# Nanobody mutations against a bacterial cytidine deaminase

The target was cytidine deaminase from a Xanthomonadales bacterium.

Target sequence: MIDYDKVIAELFPRARAASENAYAPFSGARVGASVVDQSGNVYTGCNVENSSYGLTQCAERNALATAISAGMKPGGAHVLLVYATGFEVLAPCGACRQVMSELLADDAVVISCHSETEFRSWSMKELLPNPFVLS

Starting nanobody, numbered sequentially along the chain: EVQLVESGGGVVQPGGSLRLSCVASRIDVSTRTIAWYRQTPGNQRDWLATIYSFGLLAYADSVKGRFTVSRDNAKNTVYLQMNSLRPEDTALYYCRDAIDDYWGQGTLVTVSS

Here is the predicted structure of the unmutated complex.
Amino acid sequence: MIDYDKVIAELFPRARAASENAYAPFSGARVGASVVDQSGNVYTGCNVENSSYGLTQCAERNALATAISAGMKPGGAHVLLVYATGFEVLAPCGACRQVMSELLADDAVVISCHSETEFRSWSMKELLPNPFVLS
Amino acid sequence: EVQLVESGGGVVQPGGSLRLSCVASRIDVSTRTIAWYRQTPGNQRDWLATIYSFGLLAYADSVKGRFTVSRDNAKNTVYLQMNSLRPEDTALYYCRDAIDDYWGQGTLVTVSS
């Protein structure tokens, strides 16, 4: 079982710090994410909005792209944590669920924090029971 | 400063077992993510196993089922139990504190008849 107090102590400050760098002029929602790879390295990302909204990059996807670029193995992350400044706990968007379903471990837990003590968690099966898969 | 010291390496026959120790000083291993790696000459260090600060374990496919990582908080030590050793397991074995990126000096394991 995951010790949520320890996960949040390790990952939440990183996600919160990353959220401060967000580019969110359209929504005002600054989001940070942190992910830990198979060997314990932590990577972060923040959302980068675009005036063409379909080009917006979510914090979760930027954190995962950074992790892969730095050497995380696909399937190598068991925990990803998201923090959105000024919002109650928000579930990941659909694009992020598809990317996470491909890059996180099968048993990964996704955590969305409002604060160090107020959060929700999901398994990938709960977030995306039938992901798009190519063989 | 933080120090990690590996020990328990040696020469063992194929099929044998060894337990490696990673003794930490100036950190509390119960709050740390500790990973084991190994390296052969001329190659990058290969990740083997991790014991996360938050209670999960992870293993590389090459060692899953043969190697077990554990922690003894009273001794401030992380162990790598290696069973069913093969000649290709011959390497210099390291432990790493992933949070502060500290590495030990390594302990040599040789598997040969």

Nothing was measured in the laboratory; all structures and effects described here are computational predictions.

1. The first mutant was T33P+F54M. In CDR1, T33 only grazed target E10 and G40, while F54 in CDR2 packed against target K6, V7, V36 and V79 and made a backbone hydrogen bond to D3. Predicted affinity was far lower than for the starting design, which remained the baseline. No reliable complex emerged. Flexible methionine may have filled the largely hydrophobic site poorly, or proline may have distorted CDR1.

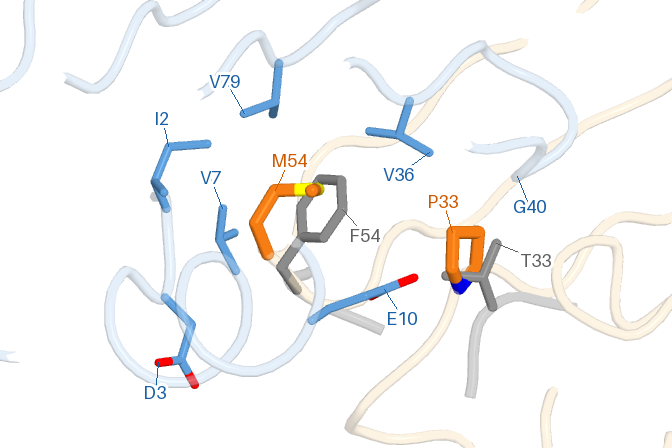
T33P and F54M near target D3, V7, E10, V36 and V79, with old side chains in gray, new ones in orange and target residues in blue. Dashes in these pictures mark polar contacts in a single prediction; only those that persist from model to model count as bonds in the text.

2. F54N+A98L changed the same phenylalanine together with A98, a CDR3 residue resting against target G40. The predicted effect was strongly negative, and the binding position became uncertain. Polar asparagine is a poor match for a group of valines, and leucine may have been too large beside G40, but the two effects could not be separated.

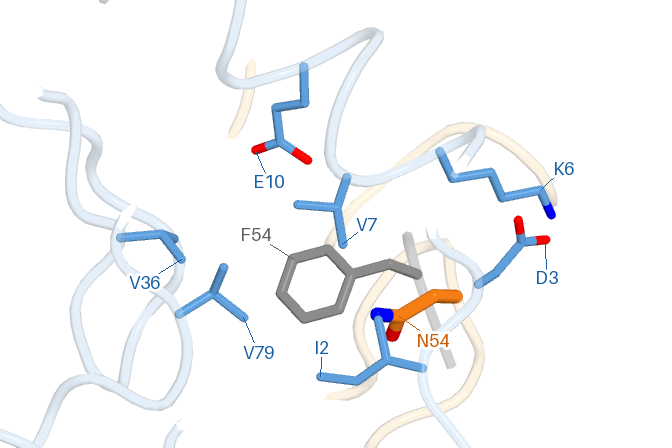
F54N overlaid on the baseline pose, near target K6, V7, V36 and V79.

3. R96S shortened a CDR3 arginine that hydrogen bonded to target N41. This mutation alone gave a much lower predicted affinity and no dependable pose. Serine probably could not reach N41, although the arginine may also have supported the shape of its own loop.

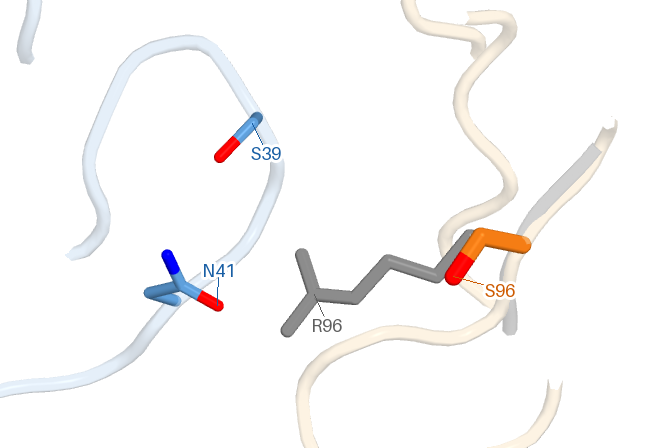
R96S overlaid on the baseline pose, near target S39 and N41.

4. L56K+A58T altered CDR2, where L56 packed against target I2 and H78, and A58 made only marginal contact with Q38 and H78. Predicted affinity was higher, and this mutant became the baseline. K56 no longer packed on I2 but stayed against H78 and formed a salt bridge with target D107, while T58 remained peripheral. Lysine plausibly suited a site offering both a ring to lie against and a nearby acid, though neither mutation was tried alone.

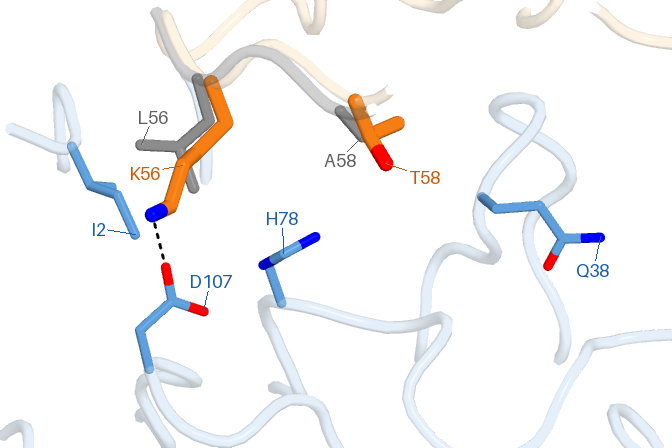
L56K and A58T near target I2, Q38, H78 and D107.

5. R96Q replaced the arginine bonded to target N41 with a neutral amide. The predicted effect was sharply negative, with no well-defined complex. Glutamine can form hydrogen bonds yet fared poorly, as serine had, suggesting that the position needed arginine's reach, charge or guanidinium geometry.

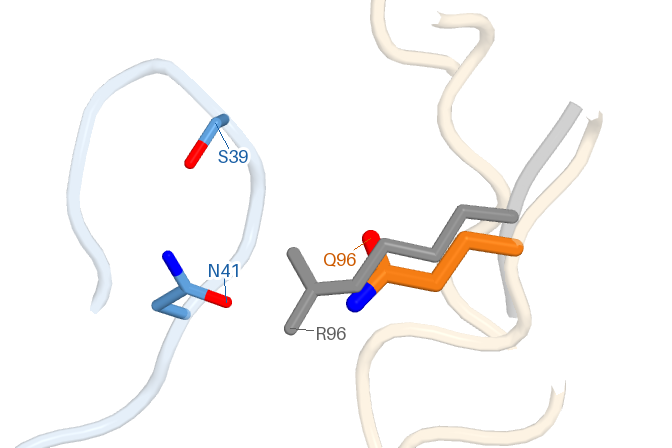
R96Q near target S39 and N41.

6. T31D+Y52H combined a CDR1 and a CDR2 mutation. T31 had no consistent target contact, whereas Y52 packed against target V36, Q38 and H78 and hydrogen bonded to the backbone of D37 and Q38. Predicted affinity rose, and both mutations were carried forward. D31 formed a salt bridge with target K6, the smaller H52 kept only the Q38 contacts, and binder T50 gained packing against target S39. Either the new charge pair or a closer fit along the Q38 loop could have been responsible.

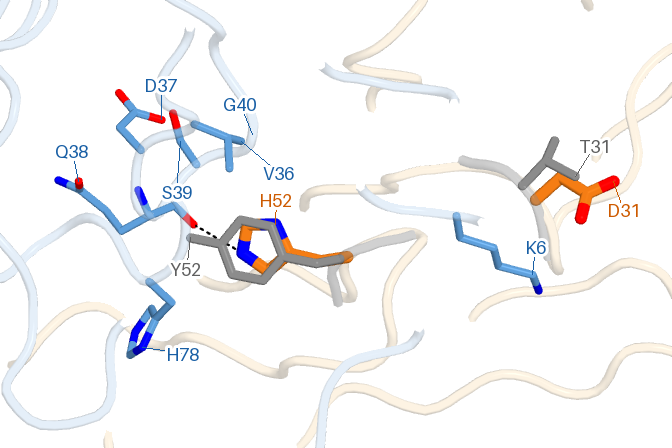
T31D and Y52H near target K6, V36, D37, Q38 and H78.

7. In T50Q+F54H, both mutations lay in CDR2. T50 hydrogen bonded to the target Q38 backbone and packed against S39, while F54 now contacted target I2, V7, V36 and V79. Predicted affinity fell far below the baseline, and the nanobody could not be placed reliably. Histidine may have been too polar for the hydrophobic patch, or glutamine too long for the close approach to Q38.

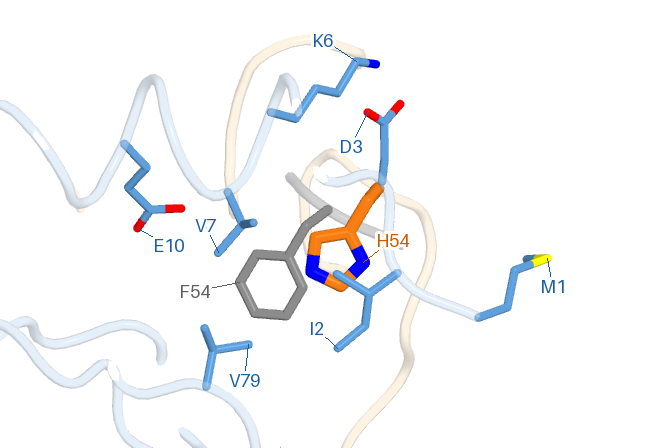
F54H overlaid on the baseline pose, near target I2, D3, V7 and V79.

8. F54I placed a branched aliphatic side chain where the phenyl ring met target I2, V7, V36 and V79. The predicted effect was strongly negative, and no credible pose was obtained. Because this mutation stood alone, it implied that hydrophobicity was not enough and that the ring's size and flat shape mattered.

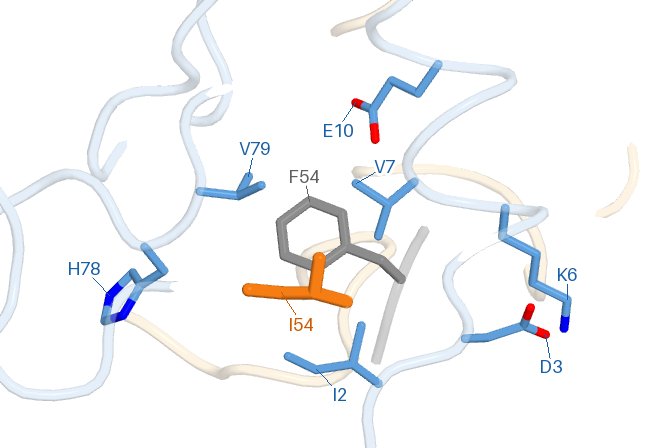
F54I near target I2, D3, V7 and V79.

9. S53W+T58V removed hydroxyl groups from CDR2. S53 hydrogen bonded to target E10, and T58 had by now settled against Q38 and H78, with a hydrogen bond to the Q38 backbone. Predicted affinity was lower. W53 packed against target K6, V7, E10, L11 and V36 and bonded to the K6 backbone, while V58 kept only the H78 contact. Binder H52 also lost its hydrogen bond to Q38. The broader packing apparently did not make up for the lost polar contacts or the added bulk.

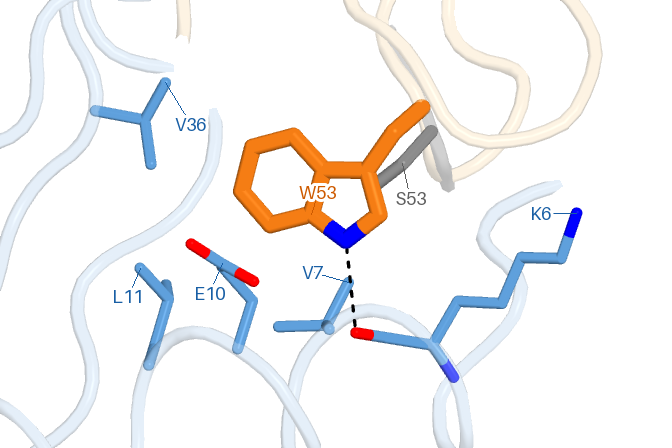
S53W near target K6, V7, E10, L11 and V36.

10. T58V was then made alone, changing the threonine that lay against target Q38 and H78 and bonded to the Q38 backbone. Predicted affinity was essentially unchanged, and the baseline was kept. V58 only brushed those residues, binder H52 lost its Q38 contacts, and T50 no longer packed against S39. These contacts therefore seemed dispensable, pointing to S53W as the likely cause of the preceding decline.

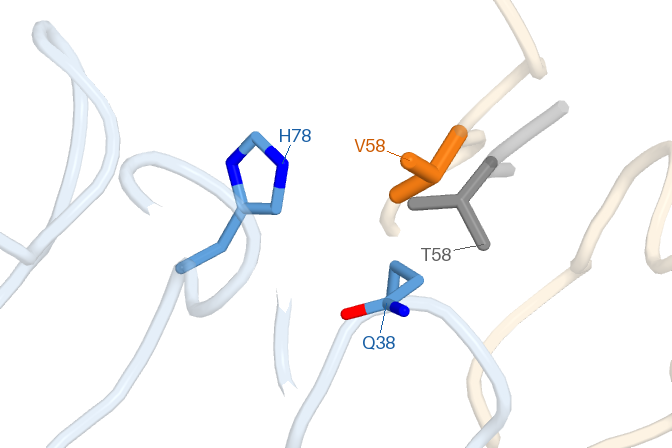
T58V near target Q38 and H78.

11. D31L+K56L replaced the residues forming salt bridges with target K6 and D107, respectively; K56 also packed against H78. The predicted effect was neutral, so D31 and K56 stayed. L31 scarcely reached K6, and L56 retained the H78 packing. The salt bridges may have added little, as is common for exposed charge pairs, so the earlier gains could not safely be credited to them.

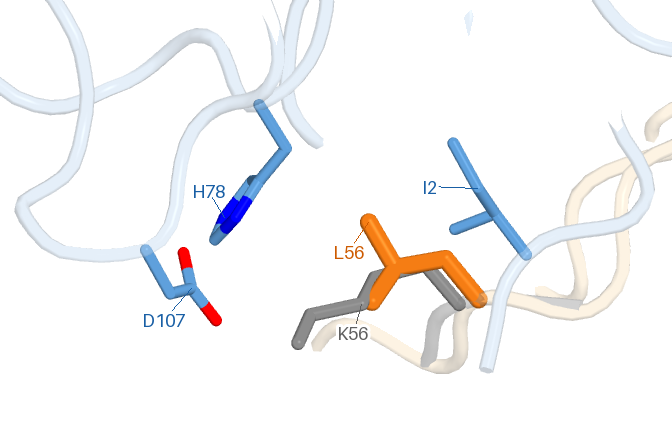
K56L near target I2, H78 and D107.

12. T33H enlarged the CDR1 residue that lay at the edge of contact with target E10 and G40. The predicted effect was positive, making this the new baseline. H33 hydrogen bonded to E10 and packed against E10, V36 and G40. Binder W47 and K56 gained contacts with target K73 and I2, respectively, while S53 lost its bond to E10 and H52 its Q38 contacts. The imidazole probably filled space that threonine had left open while supplying a donor for the carboxylate.

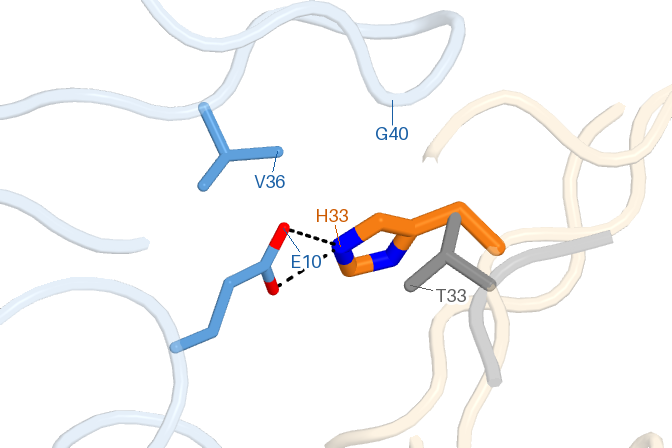
T33H near target E10, V36 and G40.

13. H33K+I99S changed that histidine and I99 in CDR3, both of which packed against target E10. Predicted affinity dropped steeply, and the complex was no longer well defined. Although lysine complements glutamate in charge, it may not have reproduced the ring's packing, and serine offered much less nonpolar surface than isoleucine. Either mutation could have caused the loss.

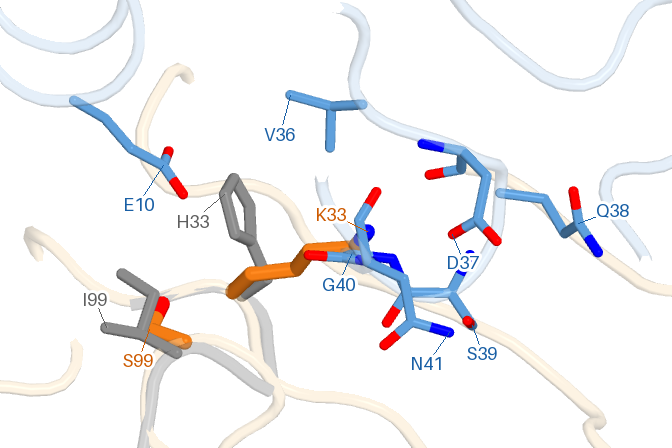
H33K and I99S overlaid on the baseline pose, near target E10, V36 and G40.

14. T50V exchanged a hydroxyl for a methyl group in the residue that bonded to the target Q38 backbone and packed against S39. Predicted affinity was much lower. V50 merely packed against Q38, binder T58 switched its hydrogen bond from the Q38 backbone to H78, and framework W47 bonded to that backbone instead. As valine and threonine are similar in shape, the hydroxyl was probably what mattered here, unlike at position 58.

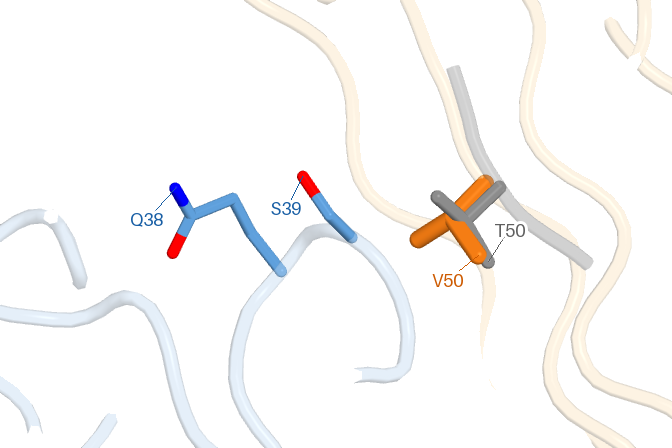
T50V near target Q38 and S39.

15. S53N+F54P altered adjacent CDR2 residues. S53 now only skimmed target K6 and E10, while F54 still occupied the hydrophobic patch and made its backbone bond to D3. The predicted effect was strongly negative, leaving no trustworthy pose. Proline lacks both an aromatic ring and a backbone NH and may have reshaped the loop, though a contribution from S53N could not be excluded.

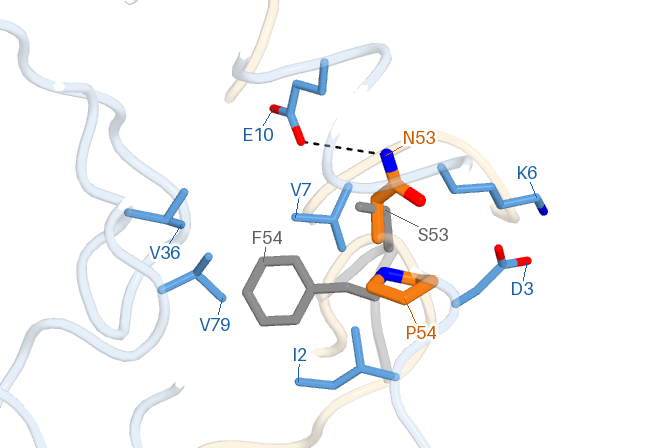
S53N and F54P overlaid on the baseline pose, near target D3, K6, V7, E10 and V79.

The best design was mutant 12, which carried T31D+T33H+Y52H+L56K+A58T. Its interface was modelled with confidence, and its predicted affinity was far higher than that of the starting nanobody.

Final sequence: EVQLVESGGGVVQPGGSLRLSCVASRIDVSDRHIAWYRQTPGNQRDWLATIHSFGKLTYADSVKGRFTVSRDNAKNTVYLQMNSLRPEDTALYYCRDAIDDYWGQGTLVTVSS

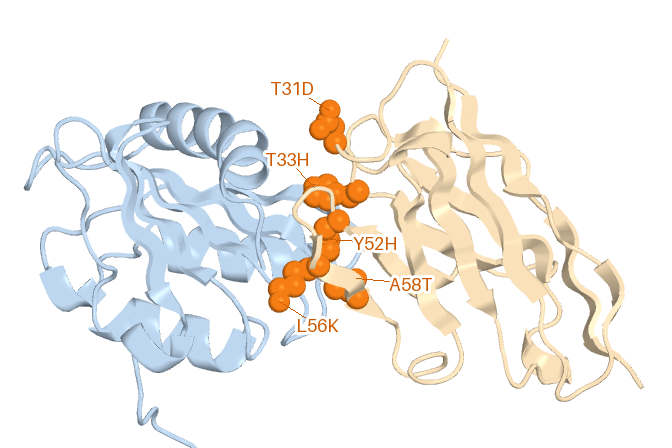
The final complex, with the target in pale blue, the binder in pale orange and side chains that differ from the start as orange spheres.

Overall, the predictions favored a binder with phenylalanine at position 54 against target I2, V7, V36 and V79, a small hydroxyl-bearing threonine at 50 for the target Q38 backbone, and arginine at 96 reaching target N41. Every mutant that altered one of these had a far lower predicted affinity, even with conservative mutations such as F54I and T50V. Histidine was preferred over threonine at 33, where it combined packing with a hydrogen bond to target E10.

Binder positions 31, 56 and 58 were more permissive, and the salt bridges to target K6 and D107 appeared optional. Small A98 against target G40 and hydrophobic I99 against E10 were retained, although neither was tested alone. The predictions argued against proline or polar residues in the hydrophobic patch, bulky tryptophan at 53, and shorter, neutral replacements for R96.